Substitutions in a minibinder against GspM

An exposed β-strand offers a partner backbone hydrogen bonds, but these say little about which side chains should sit around them. That is the problem posed by GspM, a type II secretion system protein from the Burkholderia cepacia complex, where an alanine-rich strand lies beside a helix bearing both aromatic and charged residues. All structures here are computed, as is every verdict on whether a change helps, harms or spares binding; nothing is measured.

Target sequence: QMTEQANEARSLAAAAQGVAPTGIALRDALTSSLSDHGFAAAQVQVVGNGVQIPLKNAAFPAWTQWVDDVRKQFKVQVAEAHATALKEDGQVDLTVVMQPSSANNK

Starting binder, 73 residues: SNFSIDFKIEDVDDEEDTIVEPEPYSNGDTITIEFEIVRGGKRANIKVTIPKNSDDWSLVLERLSYFIRLFLS

A model of the two together, with the target as the first chain:
Amino acid sequence: QMTEQANEARSLAAAAQGVAPTGIALRDALTSSLSDHGFAAAQVQVVGNGVQIPLKNAAFPAWTQWVDDVRKQFKVQVAEAHATALKEDGQVDLTVVMQPSSANNK
Amino acid sequence: SNFSIDFKIEDVDDEEDTIVEPEPYSNGDTITIEFEIVRGGKRANIKVTIPKNSDDWSLVLERLSYFIRLFLS
Repeated sequence: QMTEQANEARSLAAAAQGVAPTGIALRDALTSSLSDHGFAAAQVQVVGNGVQIPLKNAAFPAWTQWVDDVRKQFKVQVAEAHATALKEDGQVDLTVVMQPSSANNK
Repeated sequence: SNFSIDFKIEDVDDEEDTIVEPEPYSNGDTITIEFEIVRGGKRANIKVTIPKNSDDWSLVLERLSYFIRLFLS
């Protein structure tokens, strides 16, 4: 049970010091961010130091806003993306793989 | 009649910004366009698949533009 509170504190401390979270800390940070952007059902999967996030029937404008926000806030970049347009206007099925930006290490 | 866009993006060192011209091809009822953009120290390999009879080309271009701006900025 302490893992959730410890992970939240670790993510906040890293953000305050400008150190981008990775792995499990990144997953937990992005889970909270997705919920704040209306993607509460999204399940963030750890892949190496990064994450894979499948989203079904997502509103494209909301998703692009979310990507832009987290890219800046957590210093992550997109490594892969797969988008399929759905019949419903503005709706897409998406999978994104994000990883810590190597720009953090320059 | 759905379209899809796929990106694979990697960091690259010491490469000039470039765009390799699109390489379209047909496969059954779809057209696939593959191309590569190097921009800002990243290489994106992009694959767009769209039905041949689609009226969605302007939407494809709009979404592709948003993805490029988001991923390669």

In the starting model, binder Phe3, Ile5, Phe7 and Ile9 pair backbone to backbone with target Ala85, Ala83, Ala81 and Ala79. The binder's helix rests against target Phe60, Trp63 and their neighbours. Each mutant is made from, and compared with, the incumbent, meaning the best design so far.

1. If F7I+R63F+F71Y is made, the binder is predicted to bind worse. Binder Ile7 keeps its backbone bond to target Ala81 but no longer packs there. Binder Phe63 reaches beyond target Phe60 to Trp63, Ala83 and Leu94, while binder Tyr71 leaves Trp63 and Ala81 for Gln77 and a hydrogen bond to the Val78 backbone. Its hydroxyl may suit the nonpolar patch poorly, though no substitution is tested alone.

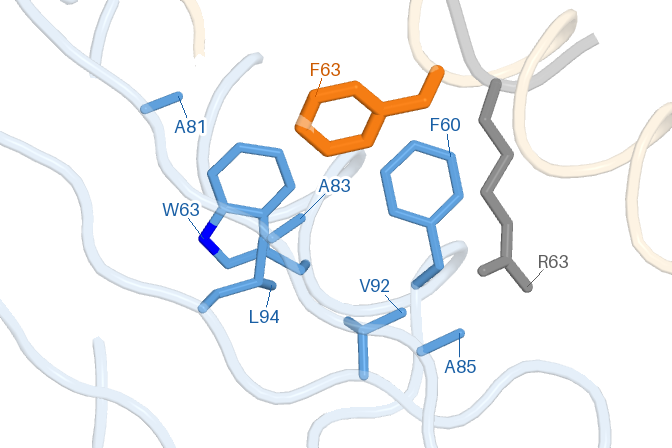
R63F, with the old side chain gray, the new one orange, and target residues including Phe60, Trp63 and Leu94 blue. Throughout, dashed lines are the polar contacts of just the one model drawn; some don't hold up in repeat predictions, and the text doesn't count them.

2. N2S+D11S likely disfavors complex formation, and by a large computed margin. In the incumbent, binder Asn2 only grazes the target, while Asp11 hydrogen-bonds to target Gln77 and Ser102. Serine may be too short to replace it, but the mutant cannot be placed reliably, so the cause stays open.

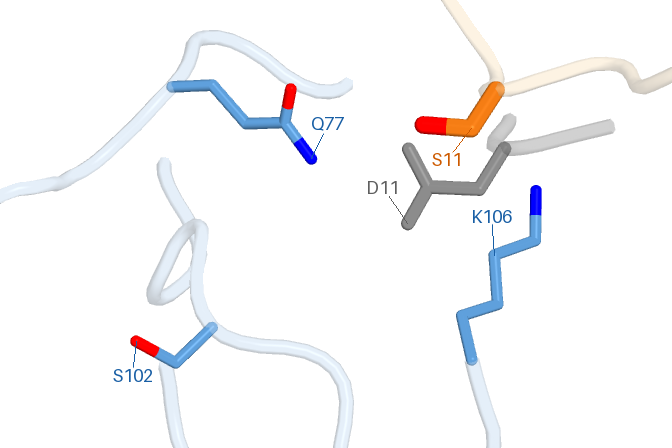
D11S with target Gln77, Ser102 and Lys106.

3. Provided S4H+K42Y+L70E is present, the binder's modelled hold loosens sharply. Binder Ser4 had touched target Thr84, Lys42 had bonded to target Gln77, and Leu70 had lain against target Thr64 and Asp68. No trustworthy arrangement emerges for the mutant. Repulsion between the new glutamate and Asp68 is plausible but inseparable from the other changes.

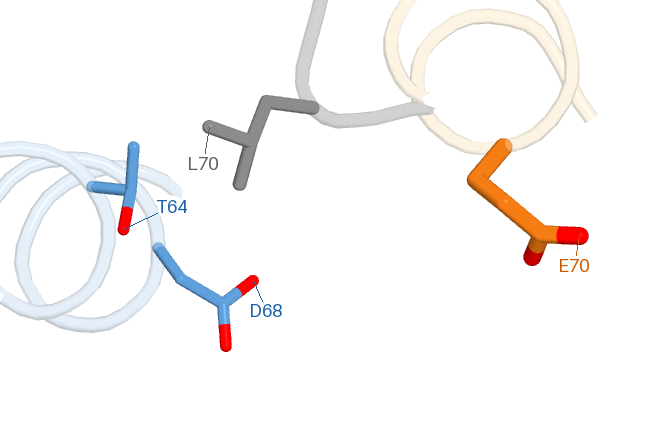
L70E, laid onto the earlier design's pose, with target Thr64 and Asp68.

4. R63V: a better binder, by prediction. Binder Val63 packs against target Phe60 as arginine did, presumably sparing that nonpolar surface a nearby charge. Elsewhere, binder Tyr66 gains target Trp63 and a hydrogen bond to Asp68, and binder Phe7 replaces Ile9 against target Val78. Binder Asp11 loses its hydrogen bonds, which therefore look dispensable. This mutant becomes the incumbent.

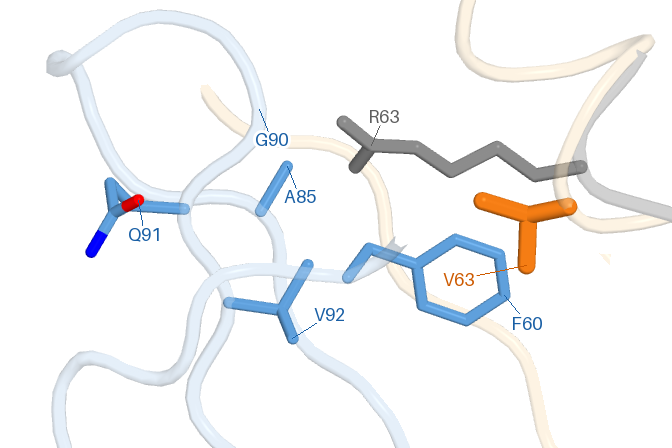
R63V with target Phe60, Ala85 and Val92.

5. If S73D is made, the binder is expected to bind about equally well. The hydrogen bond from binder Ser73 to target Arg71 becomes a salt bridge. At the chain's end, competition from water may cancel the benefit of pairing charges. Ser73 stays.

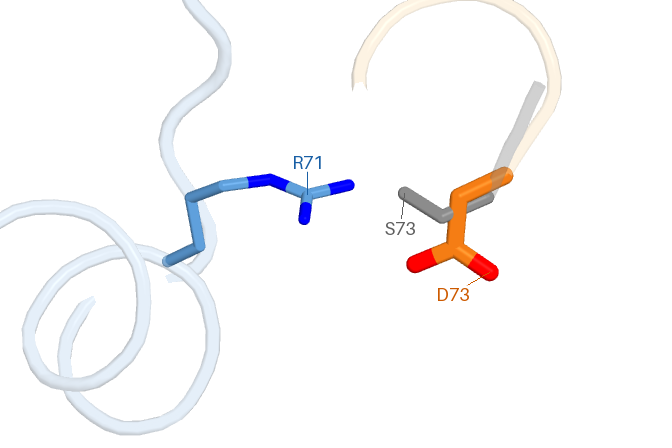
S73D with target Arg71.

6. F3W+F7Y likely favors complex formation, according to the models. Binder Trp3 keeps the backbone bond and packing at target Ala85, and its larger ring also reaches Val92. Binder Tyr7 retains target Val78 and the backbone bond to Ala81, though not the packing on Ala81. Wider nonpolar coverage may explain the gain, but neither substitution is isolated. Both are carried forward.

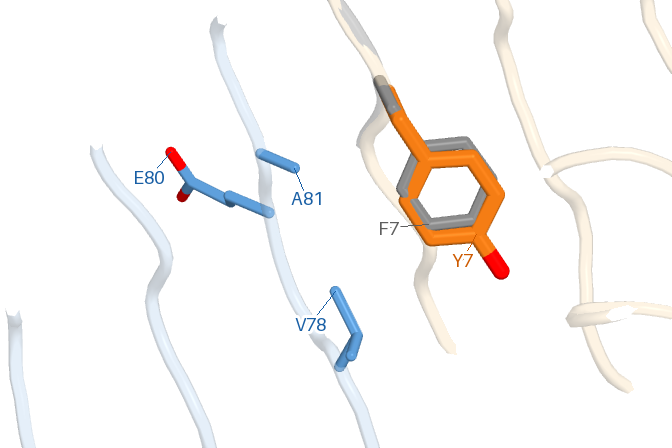
F7Y with target Val78, Glu80 and Ala81.

7. With I5H+K8Y present, the predicted hold loosens greatly. Binder Ile5 had sat against target Ala83, in the middle of the paired strand, and binder Lys8 against target Glu80. A polar ring on alanine and the loss of a complementary charge could both cost something, but the mutant's placement is too uncertain to tell.

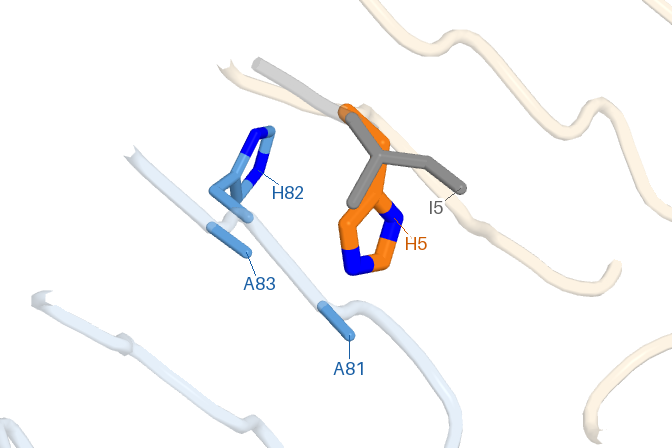
I5H with target Ala81, His82 and Ala83.

8. S4T: essentially no change in computed binding. Threonine's extra methyl group lets binder position 4 rest on target Thr84, which serine only brushed, while binder Ile5 loses a hydrogen bond to target His82. The incumbent stands.

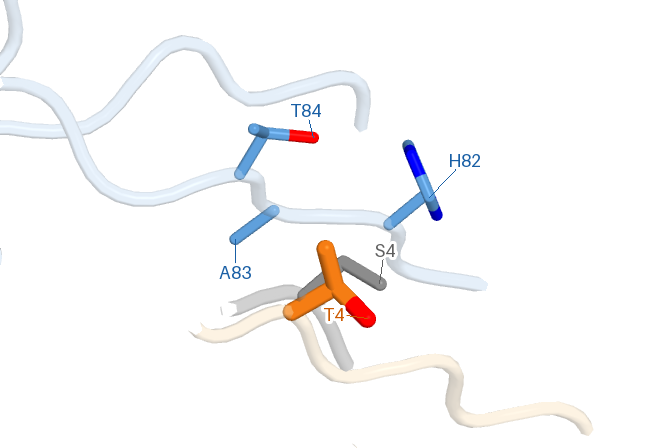
S4T with target His82, Ala83 and Thr84.

9. If W3I+K42L is made, predicted binding stays about level. Binder Ile3 keeps the backbone bond to target Ala85 but gives up packing there and on Val92, and Leu42 remains peripheral. The binder shifts: its Ile9 trades the backbone bond to target Ala79 for contact with Arg71, and its Asn2 bonds to Ala85. Gains may offset losses, and neither substitution is kept.

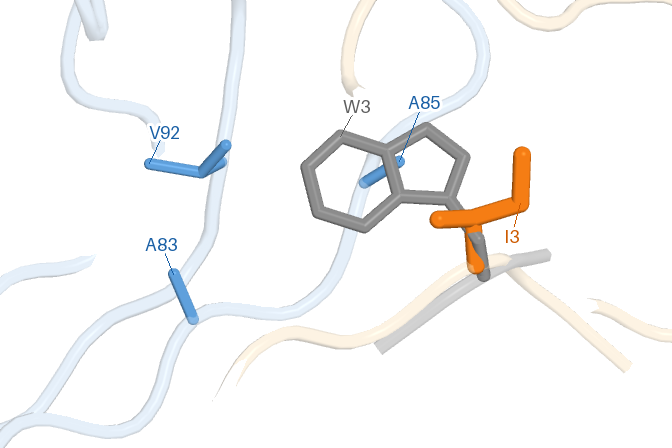
W3I with target Ala83, Ala85 and Val92.

10. I5M+D56E likely leaves complex formation unaffected, as modelled. Flexible binder Met5 spreads across target Ala81, His82 and Ala83 with its backbone pairing intact. Binder Glu56, like the aspartate before it, sits near the like charge of target Asp89. Both positions keep their chemical character, and the incumbent remains.

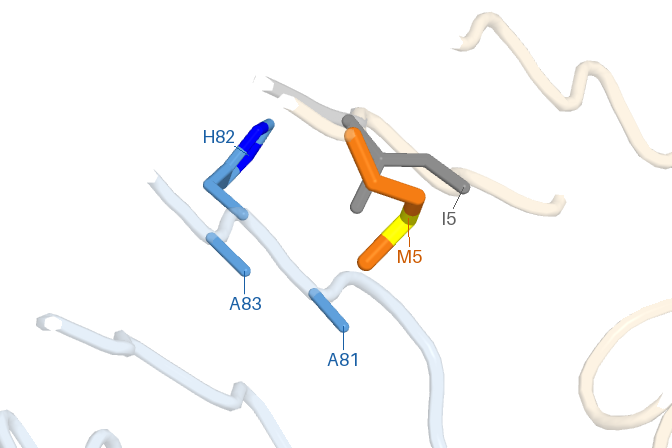
I5M with target Ala81, His82 and Ala83.

11. Provided F67Y is present, the binder's hold is expected to loosen. Binder Tyr67 still meets target Phe60 and Ala81 but loses Trp63, and binder Tyr66 loses its hydrogen bond to target Asp68. The only addition is a hydroxyl, which suggests that this nonpolar patch cannot repay the cost of stripping water from it. Phe67 stays.

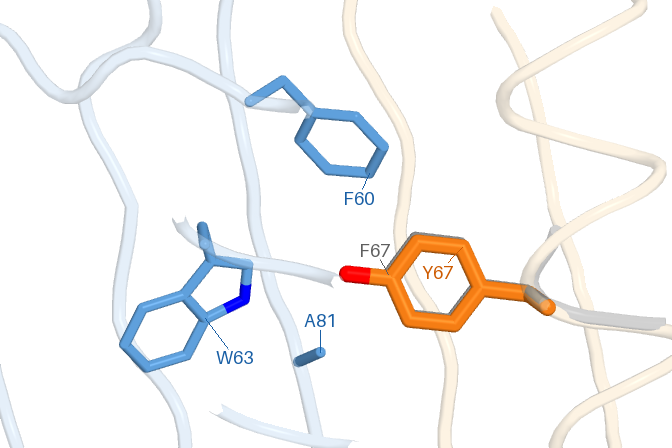
F67Y with target Phe60, Trp63 and Ala81.

12. W3F+V63M: no appreciable change in predicted binding. Binder Phe3 falls short of target Val92, but the longer binder Met63 reaches it while staying on Phe60. The two positions may be able to cover this surface for each other. The pair is not adopted.

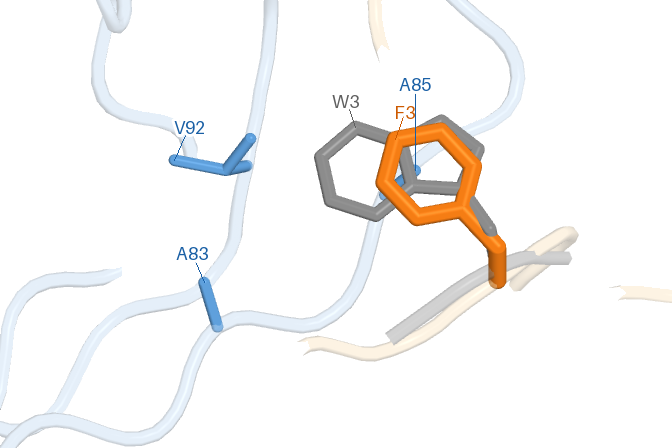
W3F with target Ala83, Ala85 and Val92.

13. If S4T+I9V+F35V is made, the binder is predicted to bind better. Binder Thr4 gains target Thr84. Binder Val9 keeps its backbone bond to target Ala79 but sheds packing on Gln77 and Ala79, and binder Tyr7 settles onto target Ala81. Binder position 35 has no lasting target contact before or after. Since S4T alone was neutral, the valines or the combination probably matter, though the contacts do not show how. All three enter the incumbent.

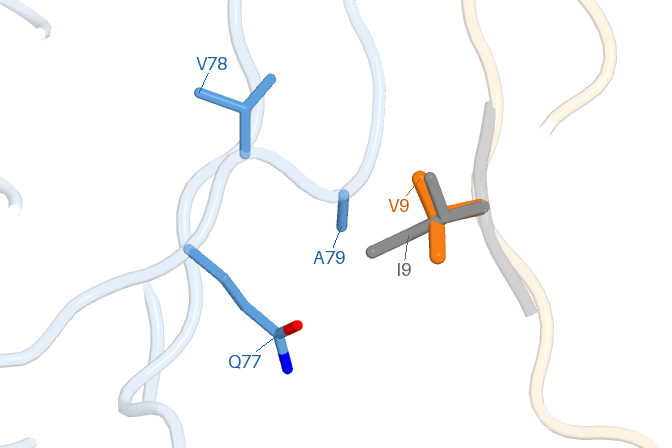
I9V with target Gln77, Val78 and Ala79.

14. N27K likely leaves computed complex formation unaffected. Binder position 27, on the third strand, does not steadily engage the target as either residue, so the added charge has no evident partner. It is not retained.

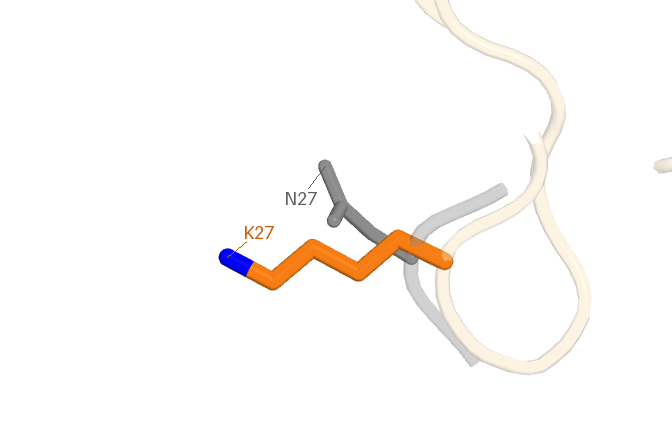
N27K, with no target residue near enough to draw.

15. With E36V+G41D+S54I present, the modelled hold stays about the same. None of these binder positions makes persistent contact with the target, before or after. Binder Asp56 no longer lies close to target Asp89, yet relieving that like-charge pairing brings no net gain. The incumbent is unchanged.

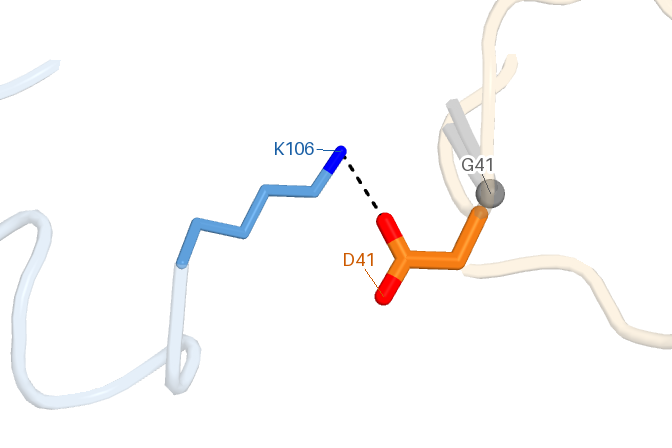
G41D with target Lys106.

16. Y7E+V9A+L70I: a far worse binder, by prediction. The binder takes a different pose, in which its Glu7 and Ala9 lose their backbone bonds to target Ala81 and Ala79. Binder Ile70 keeps target Arg71, but neither it nor Glu7 covers Val78. A carboxylate facing a nonpolar surface is a likely culprit, although alanine's weaker strand preference and isoleucine's branching may contribute.

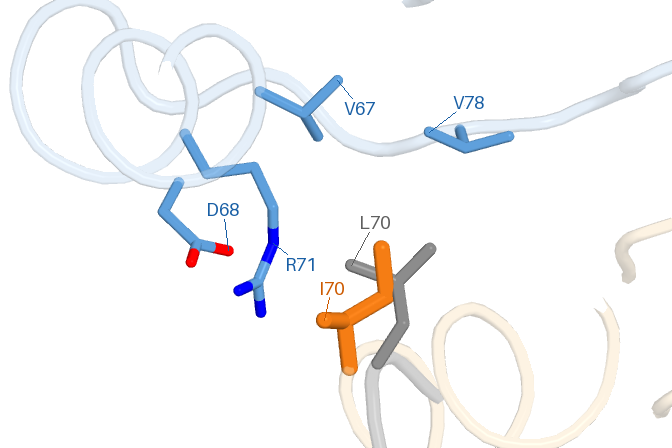
L70I with target Val67, Asp68, Arg71 and Val78.

17. If D11W+K42D+S73E is made, the binder is expected to bind about as well as before. Binder Trp11 and Asp42 find no stable partner, at positions already contributing little. Binder Glu73 loses serine's hydrogen bond to target Arg71, while the backbone of binder Leu70 gains one. None is carried forward.

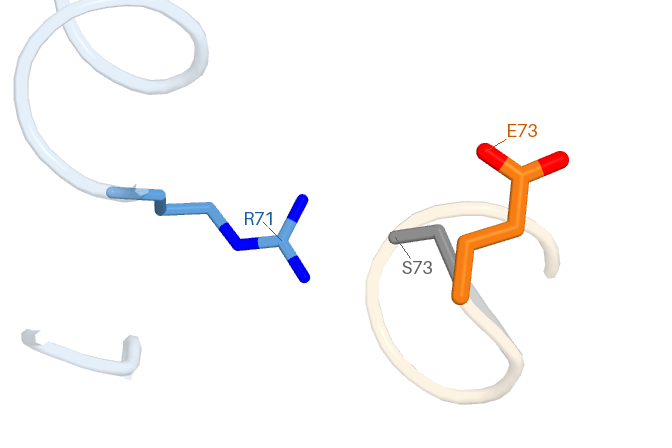
S73E with target Arg71.

The best design overall is mutant 13, which carries F3W+S4T+F7Y+I9V+F35V+R63V. It is predicted to bind far better than the start, and its interface is modelled with confidence.

Final sequence: SNWTIDYKVEDVDDEEDTIVEPEPYSNGDTITIEVEIVRGGKRANIKVTIPKNSDDWSLVLEVLSYFIRLFLS

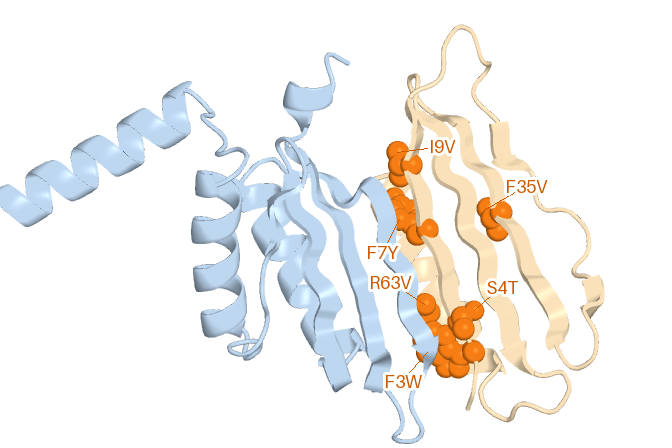
The whole final complex, with the target pale blue, the binder pale orange and side chains that differ from the start as orange spheres.

The predictions favor a binder whose positions 3, 5, 7 and 9 pair with the backbone of target Ala85, Ala83, Ala81 and Ala79 and carry largely nonpolar side chains. The best combination has tryptophan at 3 reaching target Val92, isoleucine at 5, an aromatic ring at 7 over target Val78, and valine at 9. Other hydrophobic residues appear tolerated at 3 and 5. Between them, polar binder Thr4, Asp6 and Lys8 meet target Thr84, His82 and Glu80.

On the binder's helix, the models favor an aliphatic residue such as valine at 63 against target Phe60, and phenylalanine at 67 against Phe60 and Trp63. Binder Tyr66 bonds to target Asp68, and binder Leu70 covers target Arg71 and Val78. The predictions argue against a hydroxyl at 67 and, less certainly because the substitutions came in groups, against histidine at 5, glutamate at 7 or 70, and tyrosine at 71. Adding charge at peripheral binder positions such as 27 and 73 brings no predicted benefit.